# Nanobody replacements at a helical surface of an LprI family protein

The starting design is a 125-residue nanobody that lies with its CDR1 and CDR3 loops against the helices of its target, a lysozyme inhibitor LprI family protein from Nostoc sp. All structures and outcomes described here are predictions from a structural model, plausible but untested by experiment.

Target sequence: MTLVQKLNCNNAQTQAGINECTELFYQNADKKLNRVYQQLLPTLESYRKQKLIAAQVASIKFRDTNCEFERSRYEGGSIALTIYFGCLENSTKLRTQQLQEYLKADPEFDKNC

Starting nanobody: QVQLVESGGGVVQTGDSLMLSCTVSGHTSTIKAMGWFRQTPRKQREFVAAISRRDGSTIYGNSVKGRFTVSRDNAKNMVYLRMNSLKPEDTAVYFCAVLKMGAVDPENEEVYLYWGQGTQVTVSS

Co-folded model of the target and the binder:
């Protein structure tokens, strides 16, 4: 039996609580990204699949380094993790939206709609 | 960004055991898995083992199954490779690497974002 605790992210008032919630928001966004990526990848021919793999690797590397850059403005401060995970969440949501548009443009999907 | 340092390599005899360590620094909370690869001068880099950060599940290359064990200590940001029953063909530079991407083949070296400098393992006859 798993003990379930309610995390109230609408009313987080401490920096530690805010940081925990922004990390959770990023993790949820990342799970959705991976789910959409898994849906898109098998719809592609092999040569396009390789290009998508390369693009996804590049996008994750960019996300990691860019959000380190954004966090570095607050290095040593307690808000740095909030900035970092917020950046990760936003970047992840944007990439997810791009992949979802590719999935909607799939010729098989368009034929059915 | 993460940085990786391997240690524990050396010269051993056929049949010996050796444990390699990989120290991980930087933002480790975004890591999905850690992998071990090895390289000889005349061969492509070979997948050895990988371990999931979340649930500790493992995958092994065919040439090392049953002889090598990968493990981790998330609290210490450490990953280990215990190598038993070593053979001369295990002689290589061993690298650890970080996977930050879900839903990928962990045996594919192209999906690993960060790599260590490597540690030499030499197995004498």
């Amino acid at each position: 039996m798993t003990l379930v605790q309610k995390l109230n992210c609408n009313n987080a008032q401490t920096q530690a609580g805010i940081n925990e919630c922004t990390e959770l928001f990023y993790q949820n966004a990342d799970k959705k990204l991976n789910r959409v990526y898994q849906q898109l990848l098998p719809t592609l021919e092999s040569y396009r699949k390789q290009k998508l793999i390369a693009a996804q690797v590049a996008s994750i590397k960019f996300r990691d380094t860019n959000c380190e850059f954004e966090r570095s403005r607050y290095e040593g401060g307690s808000i740095a993790l909030t900035i970092y995970f917020g950046c990760l969440e936003n970047s992840t949501k944007l990439r997810t939206q791009q992949l979802q548009e590719y999935l909607k443009a799939d010729p098989e999907f368009d034929k059915n709609c | 960004q993460v940085q990786l340092v391997e240690s524990g390599g050396g010269v051993v005899q056929t049949g010996d055991s050796l444990m390699l360590s990989c120290t991980v620094s930087g933002h480790t909370s975004t890591i999905k898995a850690m992998g071990w690869f090895r390289q000889t001068p005349r061969k492509q880099r070979e997948f050895v083992a990988a371990i999931s950060r979340r649930d500790g599940s493992t995958i092994y290359g065919n040439s090392v199954k049953g002889r090598f064990t990968v493990s981790r200590d998330n609290a210490k940001n450490m990953v280990y490779l215990r190598m038993n029953s070593l053979k001369p063909e295990d002689t290589a530079v061993y690298f650890c690497a970080v996977l930050k991407m879900g839903a990928v083949d962990p045996e594919n070296e192209e999906v690993y974002l960060y790599w260590g400098q490597g540690t030499q393992v030499t197995v004498s006859s």

Residues are numbered sequentially along each chain, not by an antibody scheme. In CDR1, His27 meets target Glu68, Arg71 and Tyr84, Thr30 rests on target Tyr26, and Lys32 forms a salt bridge with target Asp30. In CDR3, Met101 lies among target Tyr37, Gln56, Val57 and Ile60, Ala103 touches target Gln38, and Leu113 covers target Ile60 and Lys61. Target Asp64 pairs with the nanobody's Lys100 and hydrogen-bonds to its Tyr114 and the backbone of its Gln1.

Each design is made from, and compared with, the best one so far, called the incumbent.

## Leu99→Glu

The CDR3 replacement Leu99→Glu is predicted to improve binding and is carried forward. Neither side chain holds a steady contact with the target, so the effect is presumably indirect. Nanobody Thr30 gains a hydrogen bond to target Tyr26, and Gln1 bonds to target Tyr84 and settles against target Asp64, while Ala103 and Tyr114 lose some packing.

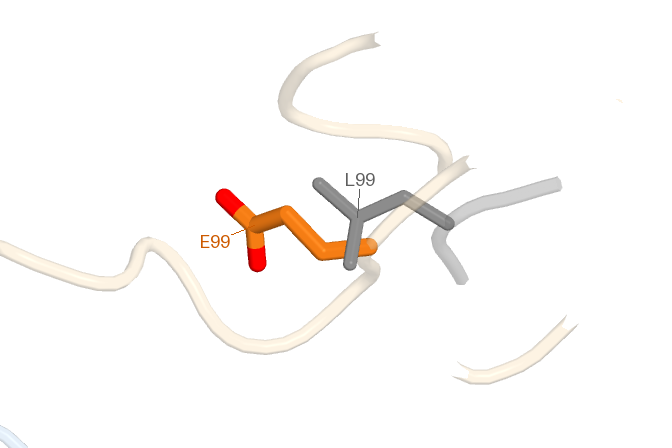
Leu99→Glu, with the old side chain gray and the new one orange; target residues, blue in close-ups, are too distant to appear here. In every panel, a dashed line is a polar contact in that particular model; some don't hold up in repeat predictions, and the text doesn't count them.

## Tyr114→Asn

With Tyr114→Asn in CDR3, predicted binding is much weaker. The tyrosine hydrogen-bonds to target Asp64, whereas the variant cannot be placed reliably on the target. Asparagine can donate such a bond too, but may lack the reach.

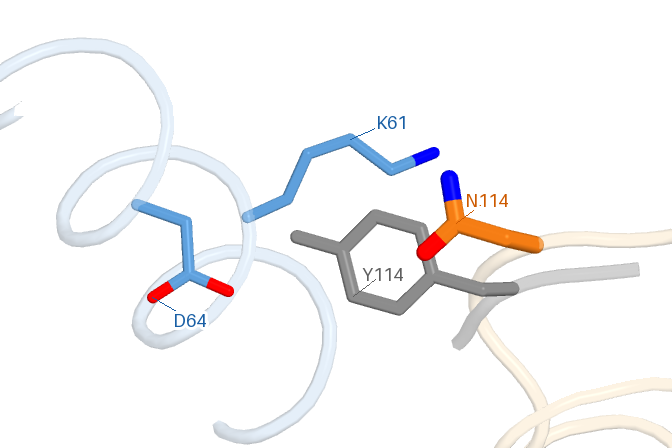
Tyr114→Asn beside target Lys61 and Asp64.

## Thr30→Asn + Val111→Tyr

Together, Thr30→Asn + Val111→Tyr are expected to hurt severely. In the incumbent, Thr30 hydrogen-bonds to target Tyr26 and fits against it and Asp30, while Val111 in CDR3 only grazes target Ile53 and Val57. No dependable binding arrangement emerges for the variant, and either replacement could be responsible.

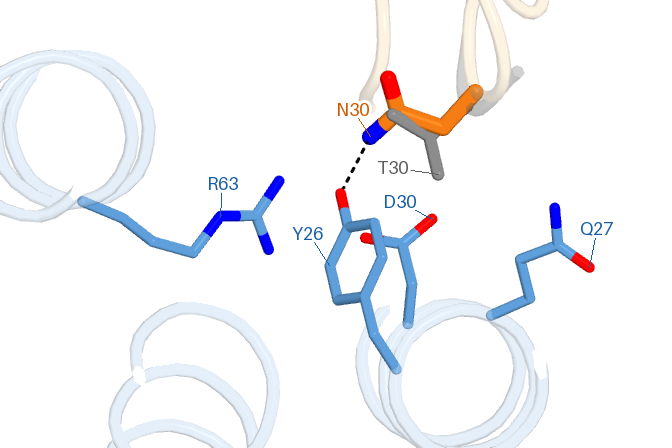
Thr30→Asn among target Tyr26, Gln27, Asp30 and Arg63.

## His27→Val + Leu113→Val

The modelled interface improves with His27→Val + Leu113→Val, and both join the incumbent. Position 27 gives up a hydrogen bond to target Arg71 but now lies against target Phe85 as well as Tyr84, aromatic surfaces that suit a nonpolar side chain. Position 113 loses a backbone hydrogen bond to target Lys61, yet extends its packing from target Ile60 and Lys61 to Val57. Nanobody Ser29 and Thr30 also close in on target Gln27. Better nonpolar fit is a plausible explanation, though this design cannot apportion the credit.

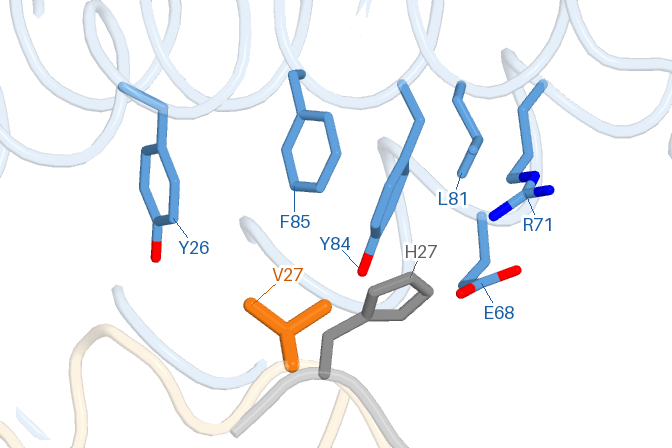
His27→Val with nearby target residues, including Arg71, Tyr84 and Phe85.

## Glu110→Ala

Glu110→Ala is predicted to be harmless but offers no advantage, so the incumbent stands. This CDR3 glutamate merely brushes target Gln50, Ile53 and Val57, and alanine stays in faint contact with the latter two. The acidic group appears to contribute little.

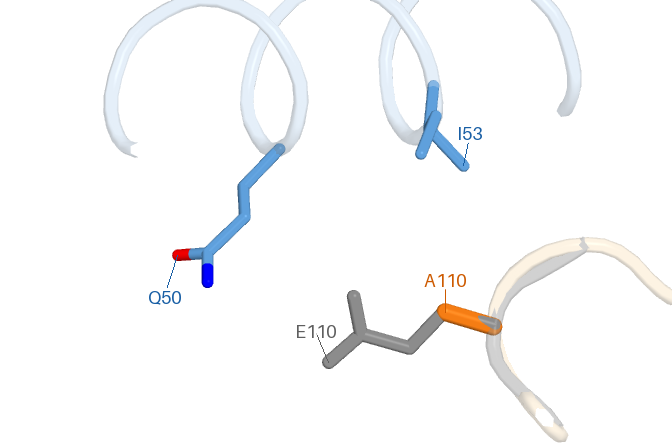
Glu110→Ala near target Gln50 and Ile53.

## Glu110→Gly + Tyr114→Asp

The combination Glu110→Gly + Tyr114→Asp is predicted to impair binding. Position 110 remains peripheral, but position 114 trades its hydrogen bond to target Asp64 for a negative charge close to that same carboxylate. Nanobody Thr30 also loses its packing against target Gln27. Repulsion is a likely cause, although glycine may contribute by loosening the loop.

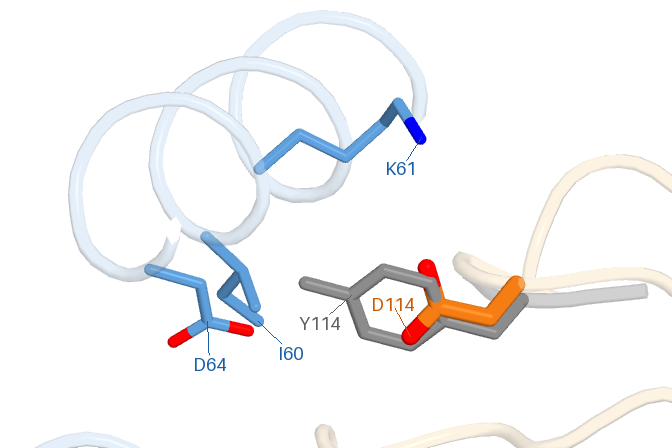
Tyr114→Asp beside target Ile60, Lys61 and Asp64.

## Lys100→Ser + Tyr112→Asn

Predicted binding is far weaker after Lys100→Ser + Tyr112→Asn in CDR3, with no trustworthy placement of the nanobody. Lys100 leans on target Ile60, forms a salt bridge with target Asp64 and bonds through its backbone to target Asn34, although it sits near the like charge of target Arg63. Tyr112 hardly reaches target Val57. Serine may be too small to keep the packing, or the tyrosine may support the loop's shape.

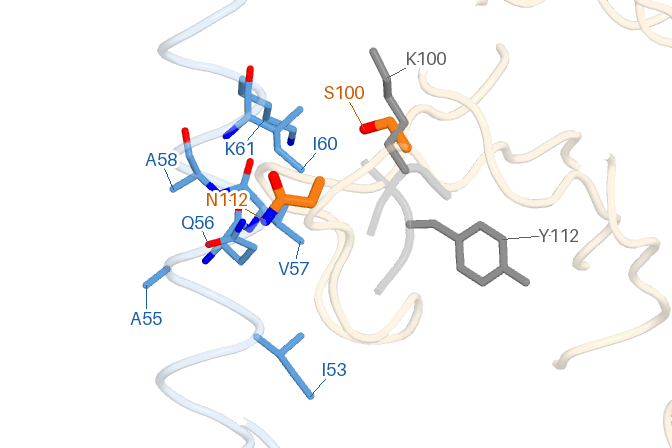
Lys100→Ser + Tyr112→Asn laid onto the incumbent's pose, with target residues including Val57, Ile60 and Lys61.

## Tyr114→Arg

Tyr114→Arg is expected to hurt. A positive side chain might seem a natural partner for target Asp64, but the arginine finds no lasting contact, and the tyrosine's hydrogen bond is gone. A new backbone hydrogen bond from nanobody Gln1 to target Glu68 evidently does not compensate.

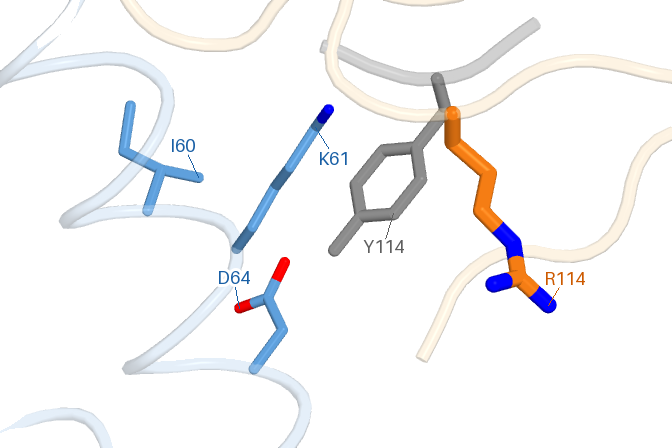
Tyr114→Arg with target Ile60, Lys61 and Asp64.

## Met101→Tyr

The modelled interface deteriorates sharply with Met101→Tyr. Methionine nestles among target Tyr37, Gln56, Val57 and Ile60, with its backbone bonded to target Gln38, whereas the variant has no convincing bound position. A flexible, unbranched side chain can probably follow this largely nonpolar surface where a rigid ring cannot.

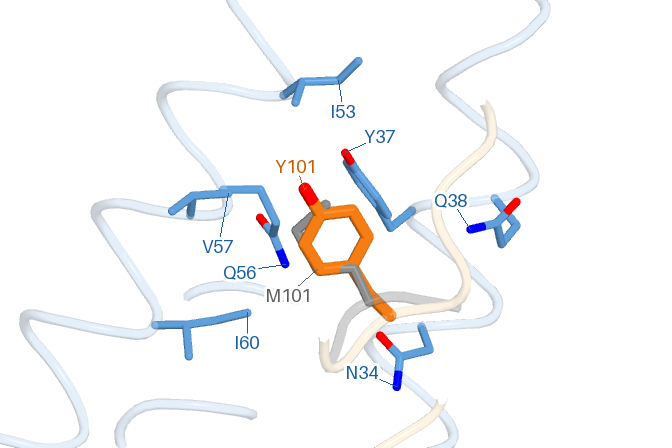
Met101→Tyr amid target residues including Tyr37, Gln56, Val57 and Ile60.

## Ser29→Arg

In CDR1, Ser29→Arg is predicted to be harmful. Serine hydrogen-bonds to target Glu23 and Gln27, while arginine forms salt bridges with target Glu20 and Glu23. Elsewhere, however, nanobody Lys32 loses its bridge to target Asp30, and Lys100 loses both its bridge to target Asp64 and its packing against Ile60. Accommodating the long side chain seems to cost more than the new pairs return.

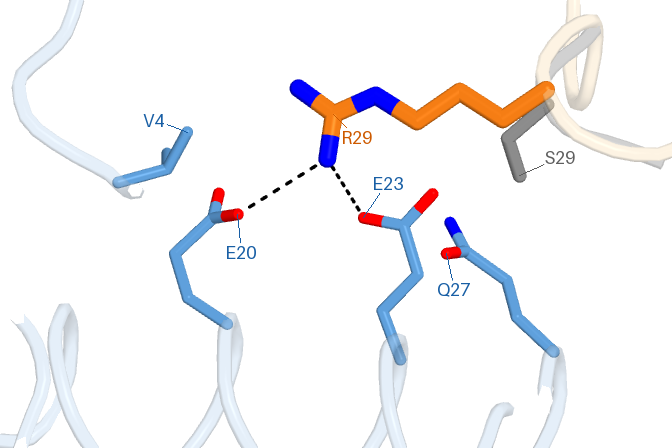
Ser29→Arg with target Val4, Glu20, Glu23 and Gln27.

## Ser29→Asn

Ser29→Asn leaves predicted binding weaker. Asparagine keeps the hydrogen bond to target Glu23 and still lies against target Gln27, but no longer bonds to it. The larger amide may fit this spot less well than a compact hydroxyl.

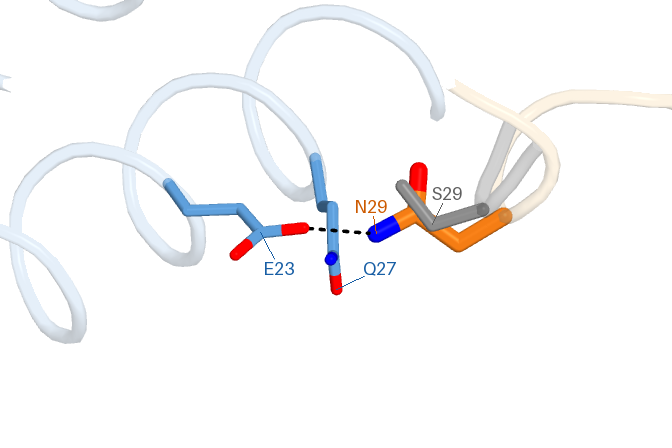
Ser29→Asn beside target Glu23 and Gln27.

## Lys100→Tyr

Lys100→Tyr is expected to help, and this design becomes the incumbent. Tyrosine preserves the backbone hydrogen bond to target Asn34 and the packing against target Ile60. The salt bridge with target Asp64 disappears, but so does the positive charge near target Arg63. A large neutral side chain plausibly suits a nonpolar patch bordered by charges of both signs.

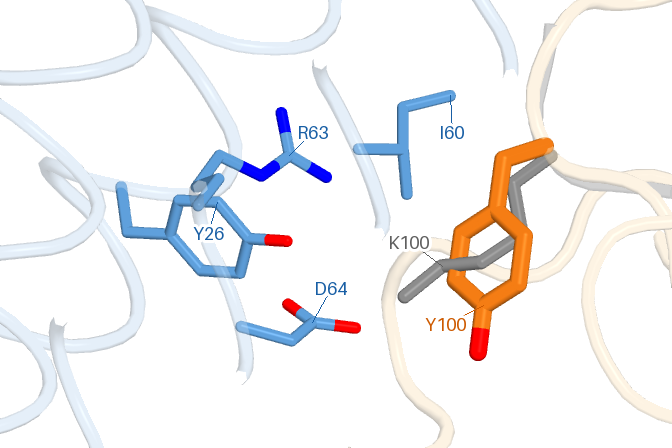
Lys100→Tyr with target Tyr26, Ile60, Arg63 and Asp64.

## Ser29→His

The replacement Ser29→His is predicted to impair binding. Histidine reproduces serine's hydrogen bonds to target Glu23 and Gln27 and its packing against the latter, so the contacts do not explain the loss. As with arginine and asparagine, extra bulk may be the difficulty.

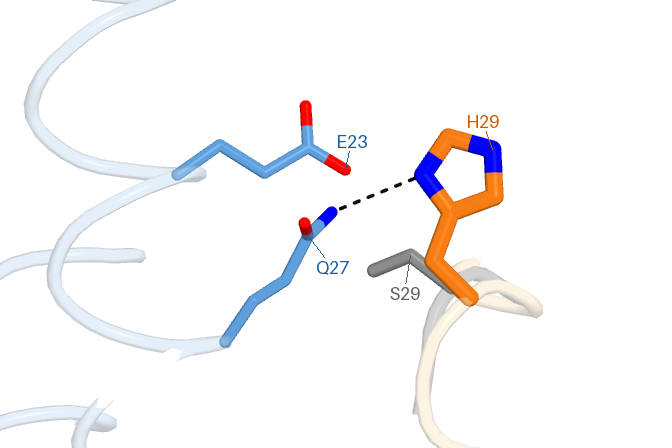
Ser29→His next to target Glu23 and Gln27.

## Tyr112→Ile + Val113→Trp

With Tyr112→Ile + Val113→Trp, predicted binding is much weaker, and the nanobody's placement becomes uncertain. Val113 sits against target Val57, Ile60 and Lys61, where tryptophan may be too large. Tyr112 only skims target Val57, but its loss cannot be excluded as a cause.

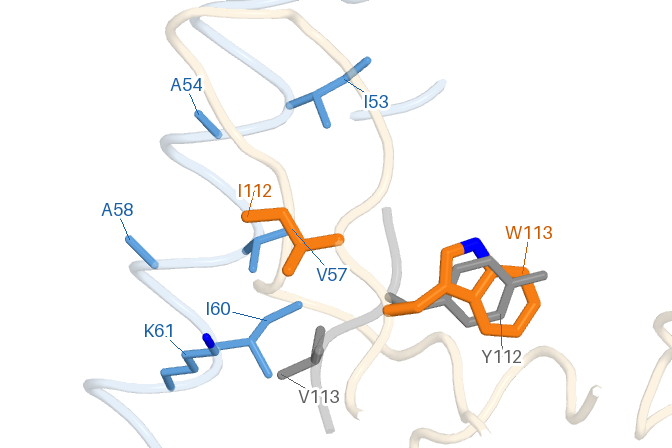
Tyr112→Ile + Val113→Trp laid onto the incumbent's pose, with target residues including Val57, Ile60 and Lys61.

## Tyr114→His

Tyr114→His is predicted to be very harmful. Histidine retains the hydrogen bond to target Asp64, and nanobody Gln1 gains a backbone bond to target Glu68, leaving the result unexplained by the contacts. Tyrosine's size or bonding geometry may matter beyond the mere presence of the bond.

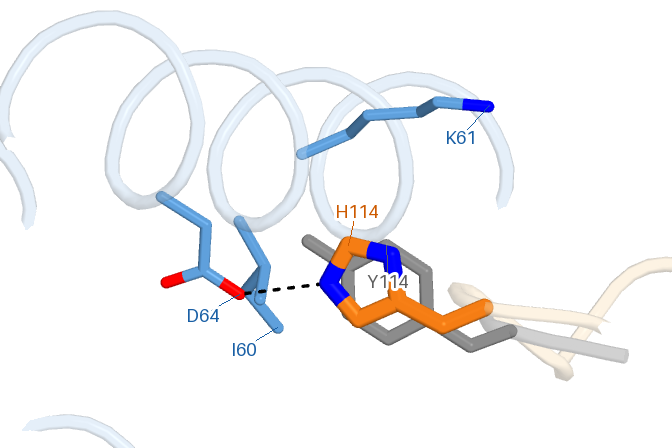
Tyr114→His near target Ile60, Lys61 and Asp64.

## Gly102→Phe + Tyr112→Ala

The CDR3 pair Gly102→Phe + Tyr112→Ala is expected to hurt greatly, and yields no reliable complex. In the incumbent, the Gly102 backbone hydrogen-bonds to target Gln38, a close approach that phenylalanine could obstruct. Tyr112 has only marginal contact with target Val57, yet is again replaced in a design that loses its placement, so the cause remains ambiguous.

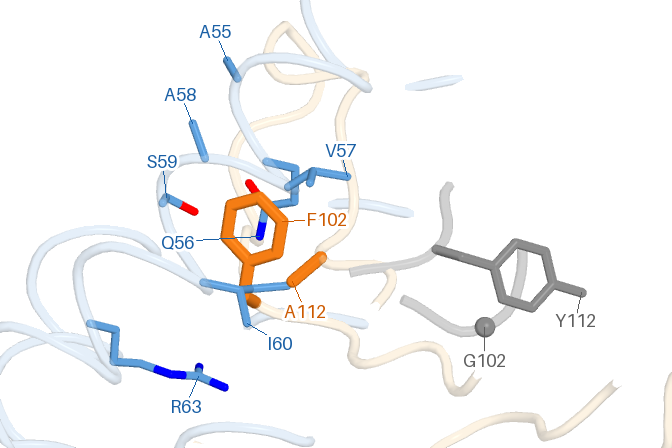
Gly102→Phe + Tyr112→Ala laid onto the incumbent's pose, with target residues including Gln56, Val57 and Ile60.

## Tyr100→Asp

The modelled interface deteriorates severely with Tyr100→Asp. The backbone bond to target Asn34 and the contact with target Ile60 persist, but nanobody Thr30 loses its hydrogen bond to target Tyr26. A short carboxylate is probably a poor cover for isoleucine, and target Asp64 could offset any attraction to Arg63.

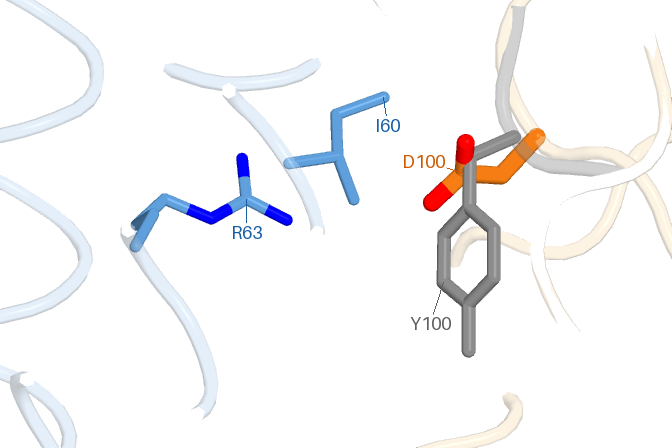
Tyr100→Asp beside target Ile60 and Arg63.

## Val113→Leu

Val113→Leu, which restores the starting residue, is predicted to impair binding greatly. Leucine still meets target Ile60 and Lys61 but loses Val57. This design isolates position 113 and shows that valine matters in the incumbent, perhaps because branching close to the backbone lets it fit the helix more snugly.

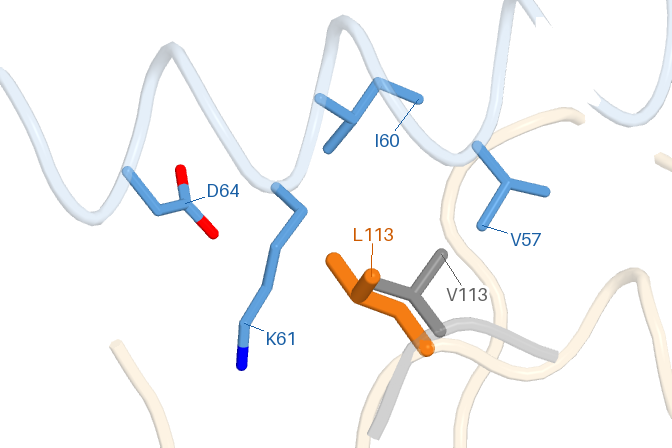
Val113→Leu with target Val57, Ile60, Lys61 and Asp64.

## Lys32→Gly + Asn108→Ser

After Lys32→Gly + Asn108→Ser, predicted binding is far weaker. Position 32 loses its salt bridge with target Asp30, and position 108 in CDR3 its slight contact with target Ile53. The nanobody shifts: its Thr28 engages target Tyr26 and Asp64, while its Gln1, Val27 and Ser29 lose interactions with target Tyr84, Phe85 and Glu23, respectively. The missing salt bridge is the likelier cause, though it is not tested alone.

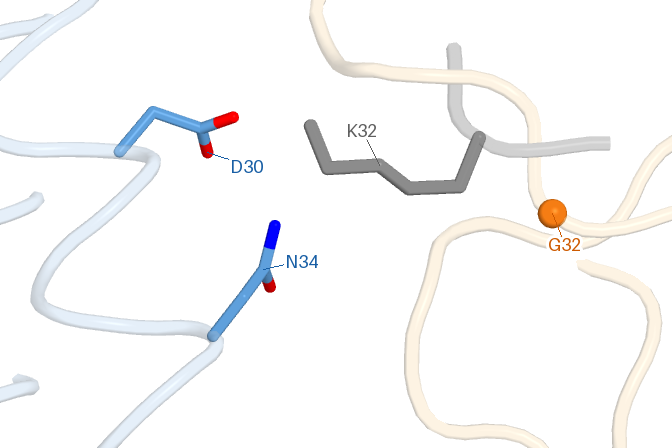
Lys32→Gly near target Asp30 and Asn34.

## His27→Val + Leu99→Glu + Lys100→Tyr + Leu113→Val

The best design overall carries these four replacements. Its predicted binding is far stronger than that of the starting nanobody, and its interface is modelled with confidence.

Final nanobody: QVQLVESGGGVVQTGDSLMLSCTVSGVTSTIKAMGWFRQTPRKQREFVAAISRRDGSTIYGNSVKGRFTVSRDNAKNMVYLRMNSLKPEDTAVYFCAVEYMGAVDPENEEVYVYWGQGTQVTVSS

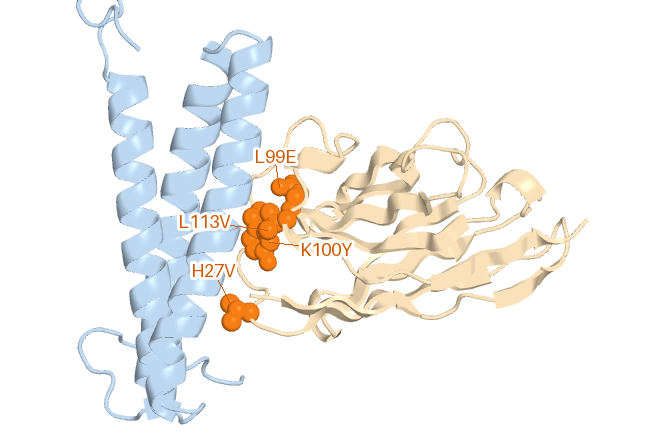
The whole final complex, with the target pale blue, the nanobody pale orange and the side chains that differ from the start as orange spheres.

## What the target wants from a binder

The predictions favor a well-fitted, uncharged CDR3 surface over target Val57 and Ile60, with flexible methionine at nanobody position 101, compact valine at 113 and aromatic tyrosine at 100. Backbone hydrogen bonds from positions 100 to 102 tie this loop to target Asn34 and Gln38. At 114, tyrosine bonded to target Asp64 is preferred over every alternative tried. Glutamate is favored over leucine at 99, apparently indirectly, while position 110 tolerates alanine.

In CDR1, the favored arrangement is a small serine at 29 for target Glu23 and Gln27, threonine at 30 for target Tyr26, lysine at 32 for target Asp30, and nonpolar valine at 27 against target Phe85. The last three preferences are less certain because they rest on paired replacements, as does the case for keeping nanobody Gly102 and Tyr112.

The predictions argue against larger side chains at nanobody positions 29, 101 and 113, and against aspartate at 100 or 114. They also discourage adding arginine simply because a target acid is nearby, since fit appears to count for more on this surface than an extra opposite charge.